An exposed β-strand poses a double problem for a binder: its backbone needs hydrogen-bond partners, while the greasy side chains around it need shelter from water. This site, on a restriction endonuclease domain-containing protein from Skermanella aerolata, adds a charge, with an aspartate right beside a phenylalanine on the strand.

The target sequence: MNQELRVSKRGNTMIDYRRRHVPGPDRLREFLADPPEGLELQGGHLVPLRPLSAYRSRMIARIGGLLSRHLLRTGEPLRLGLSVHASPYGEDSCLVVDLAVTTDPDWYHPAHPRPVLAIEIMSGEPEEDGLAIGRRLLRTGSLKEIVVLHADLPLAMVWRTKTRRAMVGGPADHPDFVTGPMRLDSIGLNLDIGAIYRNERTGALA

The starting design, a 79-residue minibinder: MKRRRRKIPFRVIVDGEAVPVTVIFLFDDETIAGVLVVSEDTEAGRRALEIIARYLESLGIKVLRKEVLEDGEEVEEEE

In silico complex, binder last:
């Protein structure tokens, strides 16, 4: 953060960051060399990160524990807040994910980020669209599964980029909605979506 | 037809089973005027419908109608 006064993040309050274009080649490389605080790169545009709420923080910690215990059994490292390259044309996006799993030992070097699983937790802000979050991640190319968790409802949206359903007939971009047991096939983990949430949910969007 | 419509099929996993729910988005120009949510007339279908409807309502989208299909009924296809 520069020394200039800026409108700071305030929990669940939406922050009106000025969107700007970042034209030219190598926008991704420039972004990664000096990532601006609180922003990600979407198709050459600097876009504010989703606010960190109390629910998001607790769910990141809870899910991170579940993933870490599982990955310790398999020997794979878990990283939080990963950057992913999210354009099929190899351009100008670097999305920040809450949790991601990769087999790449050089995970934090974003030149070739290739996660197999991304998990995003919605912030609960009024304009937040969980379907749009998942769709932007689909463009990464390496992701086999994408999970977007609702901020308050015990609900996940799950995309699987190479499933037979995506190939056979339905629109490939639409997730499954899951409230209970499921399997994260990308990492071989059985997970209960309802168990991730506690009974003290509040409706951030209500 | 005056409003633009988009039919989007979703799948809801209820007790390990994928249950289809169709959401029909109704647009006024570029804004969502509301949605119709349609499922099979089964217990799993009704539960799946409520899950989708609650999600859409949590986003501030007005759910205009929740319907179950009787045997042989079809959801109107996207134009």
């Amino acid at each position: 953060m520069n020394q200039e006064l800026r409108v700071s993040k305030r929990g669940n309050t939406m922050i009106d960051y000025r969107r700007r274009h970042v034209p030219g080649p190598d926008r991704l490389r420039e972004f990664l060399a000096d990532p601006p605080e609180g922003l990600e790169l979407q198709g050459g545009h600097l876009v504010p990160l989703r606010p960190l709420s109390a629910y998001r923080s607790r769910m990141i910690a809870r899910i991170g524990g579940l993933l870490s215990r599982h990955l310790l059994r398999t020997g794979e490292p878990l990283r939080l807040g990963l950057s992913v390259h999210a354009s099929p044309y190899g351009e100008d996006s670097c999305l920040v994910v809450d949790l991601a799993v990769t087999t790449d030992p050089d995970w934090y070097h974003p030149a070739h980020p290739r996660p197999v699983l991304a998990i995003e937790i919605m912030s609960g802000e009024p304009e937040e669209d969980g379907l749009a979050i998942g769709r932007r991640l689909l463009r990464t190319g390496s992701l086999k599964e994408i999970v977007v968790l609702h901020a308050d409802l015990p609900l996940a949206m799950v995309w699987r980029t190479k499933t037979r359903r995506a190939m056979v007939g339905g629109p490939a971009d639409h997730p499954d909605f899951v409230t209970g047991p499921m399997r994260l096939d990308s990492i071989g983990l059985n997970l209960d979506i309802g168990a991730i949430y506690r009974n003290e949910r509040t409706g951030a969007l209500a | 037809m005056k409003r633009r419509r988009r039919k989007i099929p979703f799948r809801v996993i209820v007790d390990g089973e994928a249950v289809p729910v169709t959401v029909i988005f109704l647009f006024d120009d570029e804004t969502i005027a509301g949605v119709l949510v349609v499922s099979e007339d089964t217990e799993a279908g009704r539960r799946a419908l409520e899950i989708i409807a609650r999600y859409l309502e949590s986003l501030g989208i007005k759910v205009l109608r929740k319907e179950v299909l009787e045997d042989g009924e079809e959801v109107e296809e996207e134009e």

The binder's first strand pairs with the target's, with binder R11 and I13 forming backbone hydrogen bonds to target F177. Binder F10 and V12, along with I52 and Y55 from the first helix, gather around that same phenylalanine. Throughout, residues numbered above 100 belong to the target and the rest to the binder. All structures and outcomes here are computed predictions, not measurements.

## Mutant 1: F10K+I13L

F10K+I13L is predicted to bind worse than the start. F10 lies against target L131, H174, P175 and F177, and I13 against D176 and V178, but the mutant cannot be placed reliably. Trading a ring for a charge is a plausible cause, though the leucine may share the blame.

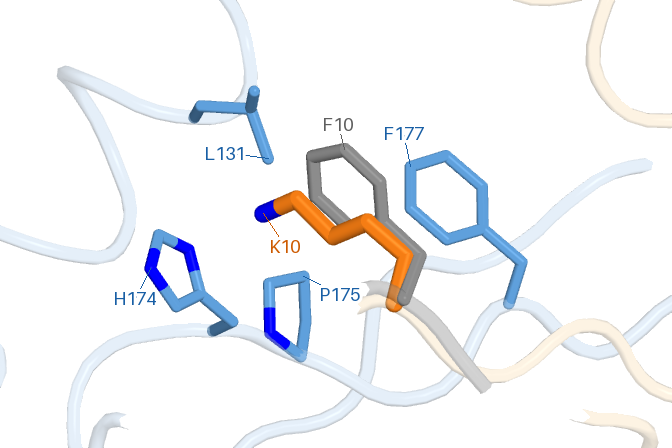
F10K overlaid on the earlier pose, with the old side chain gray, the new one orange, and target L131, H174, P175 and F177 blue. In every panel, a dashed line is a polar contact in that particular model; the description keeps to bonds found in a majority of the models.

## Mutant 2: V12I+A18E

Together, V12I+A18E are expected to hurt. V12 touches target F177, while A18, on the second strand, has no lasting contact. With no trustworthy pose for the mutant, the effects of extra bulk and new charge cannot be separated.

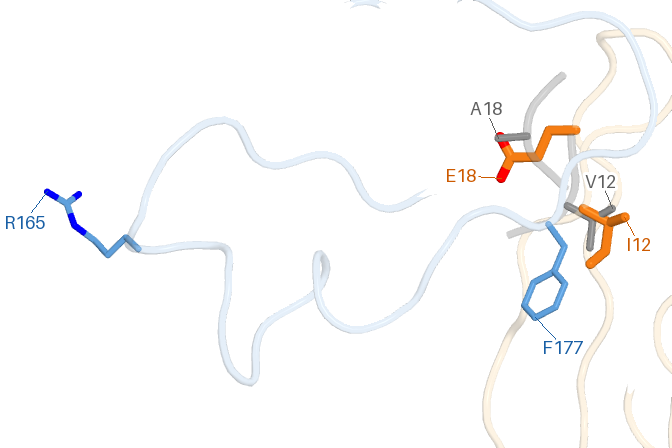
V12I and A18E, with target R165 and F177.

## Mutant 3: R11K

R11K is expected to reduce affinity. R11 lies along target D176 and forms a salt bridge with it; with lysine, the binding mode is uncertain. Positive charge alone seems insufficient, perhaps because arginine's flat guanidinium group offers better reach and hydrogen-bond geometry.

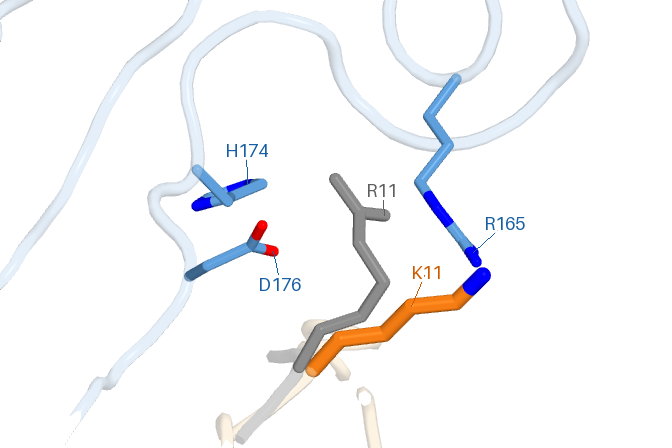
R11K overlaid on the earlier pose, with target R165, H174 and D176.

## Mutant 4: I51E

The helix edit I51E is predicted to be harmful. I51 rests against target T179, and the mutant yields no dependable complex. A carboxylate probably pays too much for shedding water here.

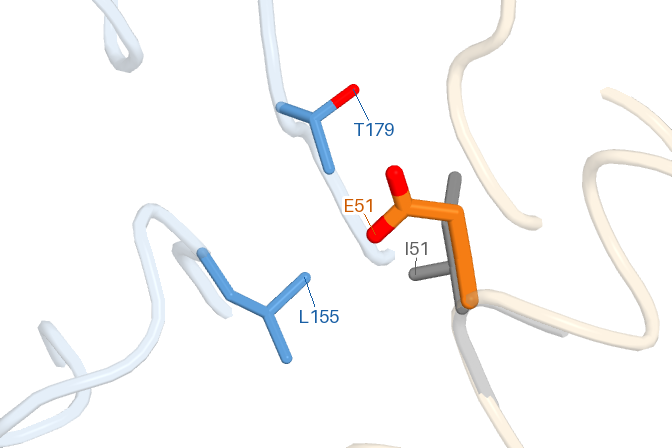
I51E overlaid on the earlier pose, with target L155 and T179.

## Mutant 5: R11V+S58K

With R11V+S58K, the design is predicted to bind more weakly. Valine cannot make R11's salt bridge to target D176, and lysine replaces a small helix residue that hydrogen-bonds to target H150. Either change could matter, and no clear pose emerges to tell them apart.

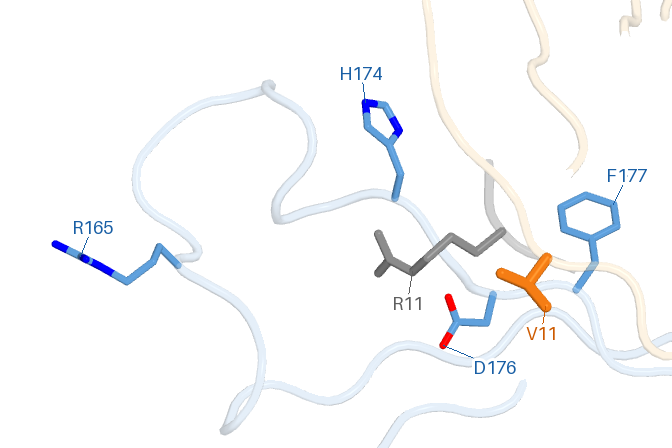
R11V, with target R165, H174, D176 and F177.

## Mutant 6: F10Y

F10Y is expected to enhance affinity, and this mutant replaces the start as the working design. Tyrosine keeps the ring against target L131, H174, P175 and F177. Its hydroxyl may suit a partly exposed spot, but the unchanged contacts do not explain the gain.

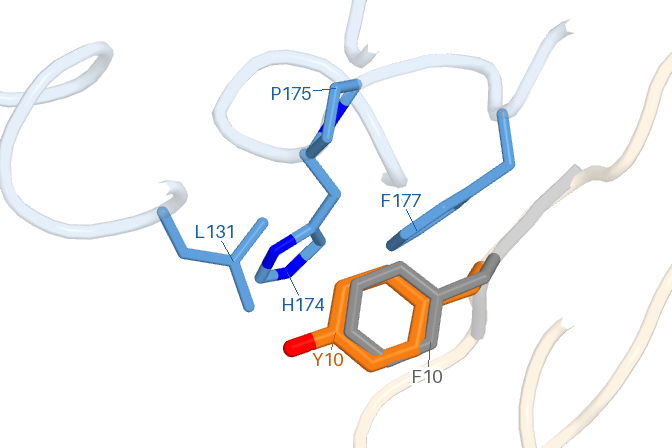
F10Y, with target L131, H174, P175 and F177.

## Mutant 7: I51V

I51V is predicted to bind more tightly and joins the working design. Valine touches target T179 just as isoleucine does. Possibly a smaller, still nonpolar side chain lets the helix settle more comfortably.

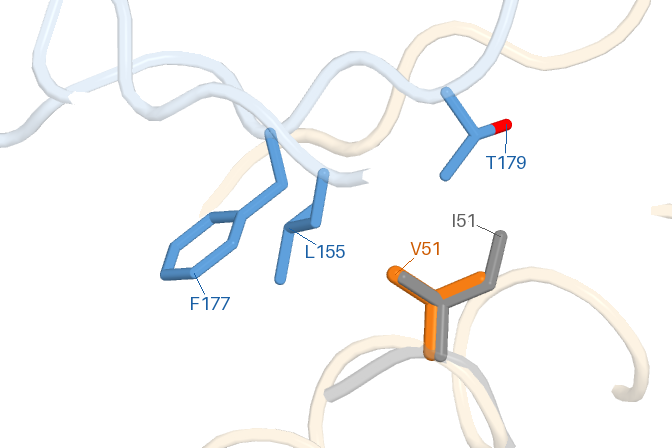
I51V, with target L155, F177 and T179.

## Mutant 8: R11E+V51Q

R11E+V51Q is expected to hurt badly. Glutamate puts a like charge where R11 pairs with target D176, and glutamine makes the contact with T179 polar. The mutant has no reliable placement, and earlier results at both positions suggest that either edit could contribute.

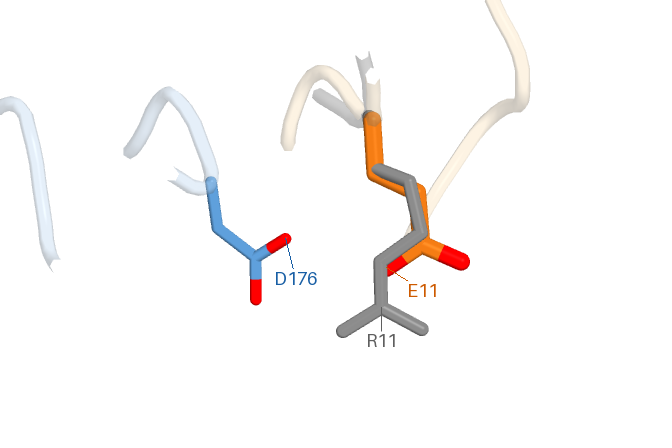
R11E overlaid on the earlier pose, with target D176.

## Mutant 9: Y55H

Y55H is predicted to bind far worse. In the working design, Y55 reaches from the helix to target L131, H150, L155, M157 and F177, and hydrogen-bonds to the backbone of G130 and L131. Smaller and more polar, histidine probably cannot fill this largely hydrophobic patch, and the modelled complex becomes uncertain.

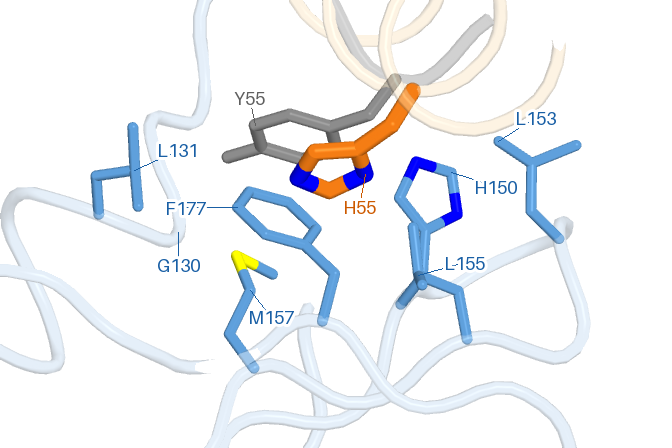
Y55H overlaid on the earlier pose, with target G130, L131, H150, L153, L155, M157 and F177.

## Mutant 10: V12M

V12M is expected to reduce affinity sharply. Methionine still touches target F177, while I13 gains a backbone hydrogen bond with T179 and V51 reaches L155. These contacts do not explain the loss, though a long, flexible side chain may fit this strand position less well than compact valine.

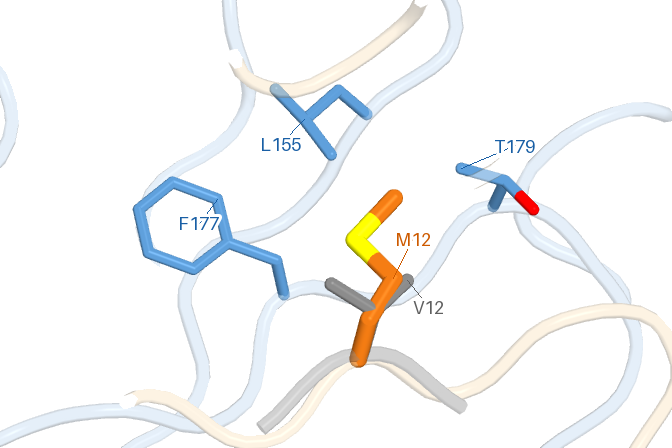
V12M, with target L155, F177 and T179.

## Mutant 11: I13Y

The I13Y mutant is predicted to bind much more weakly. Tyrosine retains the contacts with target D176 and V178 and the backbone pairing with F177, and adds hydrogen bonds to R165 and, through its backbone, T179. The cause is not evident, a reminder that extra hydrogen bonds need not make a better interface.

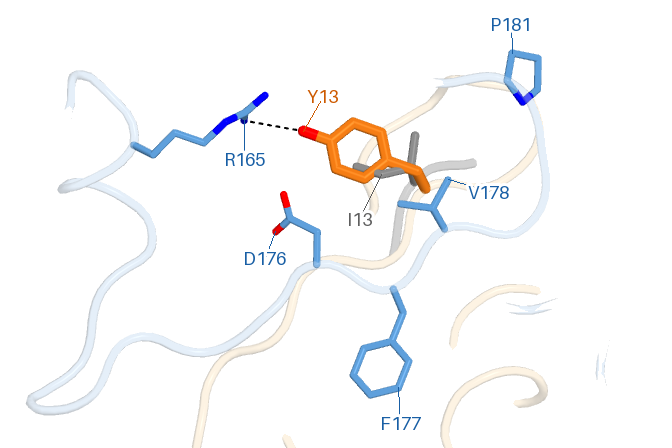
I13Y, with target R165, D176, F177, V178 and P181.

## Mutant 12: I52M+L56Y

I52M+L56Y is expected to help, so both helix edits enter the working design. M52 takes over the contact with target F177, while position 56 has no persistent target contact before or after. Elsewhere, I13 gains backbone hydrogen bonding with T179, and Y55 loses its hydrogen bond to G130 and its packing against L131. The binder may be seating itself a little differently, but neither edit can claim the credit alone.

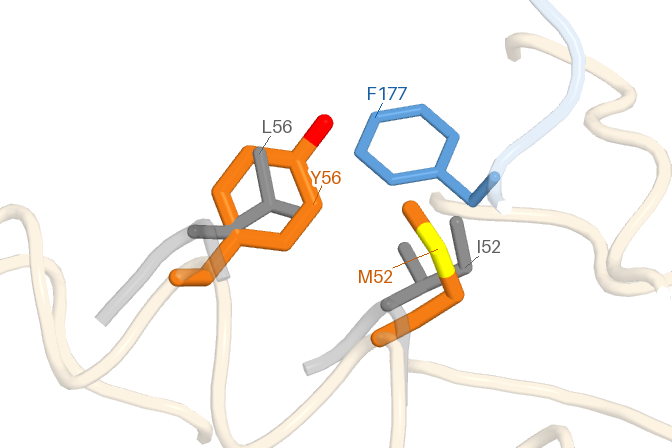
I52M and L56Y, with target F177.

## Mutant 13: Y10K+M52Y

Y10K+M52Y is predicted to be very harmful. Y10 now rests against target H174 and F177, and M52 also meets F177; after the edits, no convincing arrangement emerges. Lysine at position 10 is again suspect, but again has a companion edit, and a bulky ring at 52 could crowd the site.

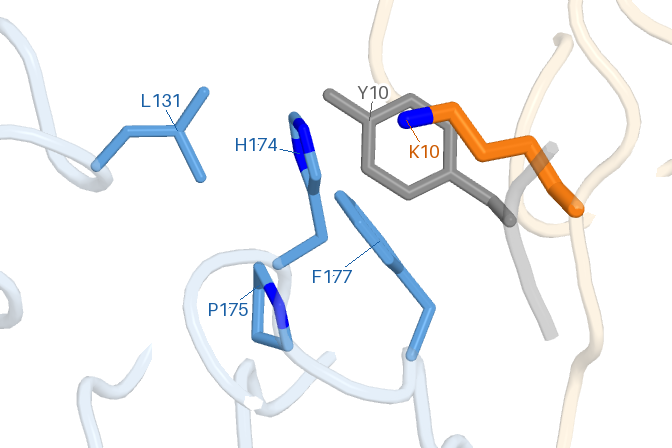
Y10K, with target L131, H174, P175 and F177.

## Mutant 14: M52K

With M52K, binding is predicted to be far weaker. Methionine offers target F177 a nonpolar surface, whereas the lysine mutant has no well-defined pose. Both side chains are long and flexible, so the likely problem is burying a charge.

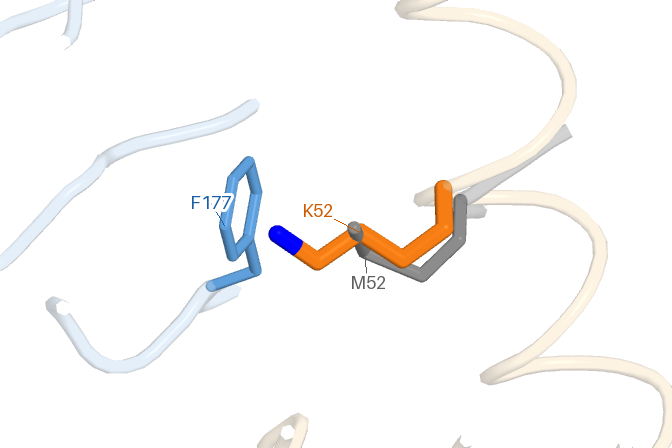
M52K overlaid on the earlier pose, with target F177.

## Mutant 15: D15V

D15V is expected to hurt substantially. D15 sits in a loop and only grazes target T179 and P181, which hardly explains why the mutant's placement becomes unreliable. Aspartate often suits tight turns better than β-branched valine, so the damage may be to the binder's own shape.

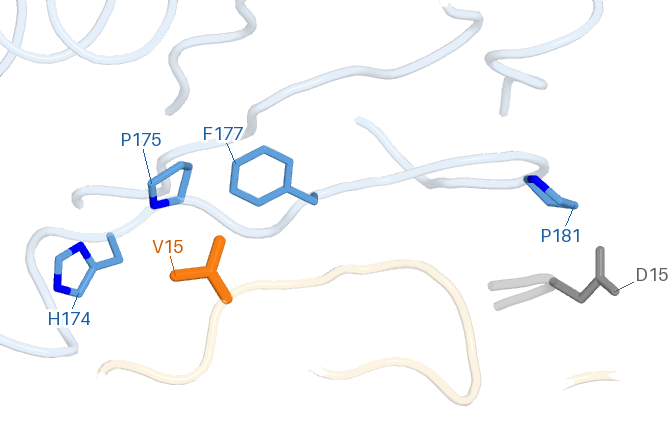
D15V overlaid on the earlier pose, with target H174, P175, F177 and P181.

## Mutant 16: Y10Q

Y10Q is predicted to bind worse. Glutamine stays in touch with target F177 but loses H174. This single edit suggests that a broad aromatic ring is useful for spanning the two.

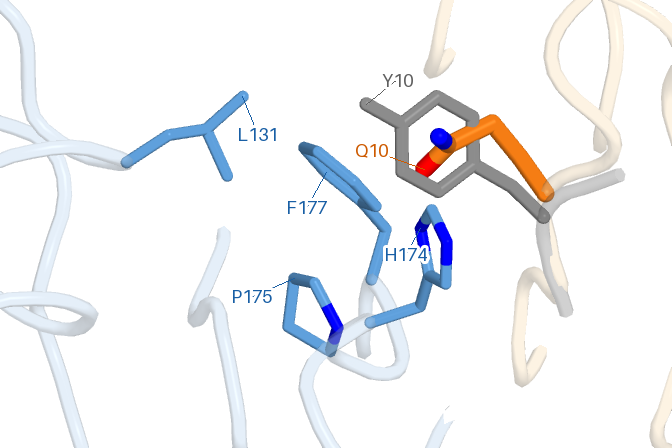
Y10Q, with target L131, H174, P175 and F177.

## Mutant 17: G16Y

G16Y is expected to reduce affinity greatly. The loop glycine just brushes target P181, and with tyrosine the complex cannot be modelled with confidence. The turn may need backbone angles that favor glycine, or simply lack room for a ring.

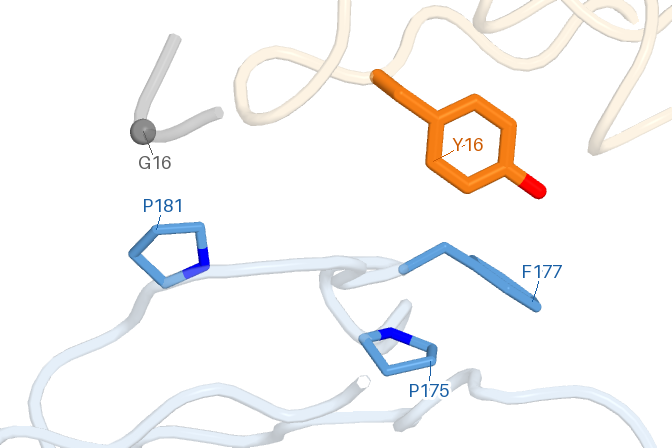
G16Y overlaid on the earlier pose, with target P175, F177 and P181.

## What this target wants

The best design is mutant 12, which carries F10Y+I51V+I52M+L56Y. It has a confidently modelled interface and is predicted to bind far better than the start.

Its sequence: MKRRRRKIPYRVIVDGEAVPVTVIFLFDDETIAGVLVVSEDTEAGRRALEVMARYYESLGIKVLRKEVLEDGEEVEEEE

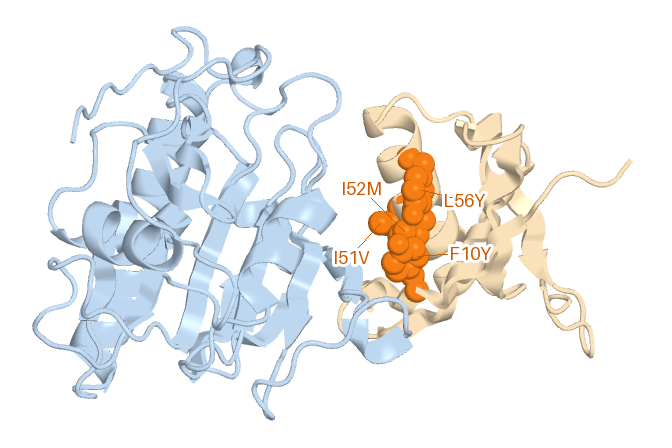
The whole final complex, with the target pale blue, the binder pale orange and the side chains that differ from the start as orange spheres.

The predictions favor a binder strand that pairs with the backbone of target F177 and T179, beside a helix that helps enclose F177 in nonpolar side chains. On the strand, they favor an aromatic at 10, preferably tyrosine, to span target H174 and F177; arginine at 11 to meet D176; and β-branched valine and isoleucine at 12 and 13.

On the helix, they favor a small hydrophobe at 51 against target L155 and T179, a nonpolar chain at 52 (methionine, tested only alongside Y56), and tyrosine at 55 across H150, L155, M157 and F177. Binder I8, R54 and S58 complete the interface at target H174, L153 and H150, respectively, though none is tested alone.

The changes to avoid, by these predictions, are charges at 51 or 52, loss of the ring at 10 or the arginine at 11, bulkier residues at 12 or 13, and a smaller, more polar ring at 55. The loop's D15 and G16 also look worth keeping, however little they touch the target.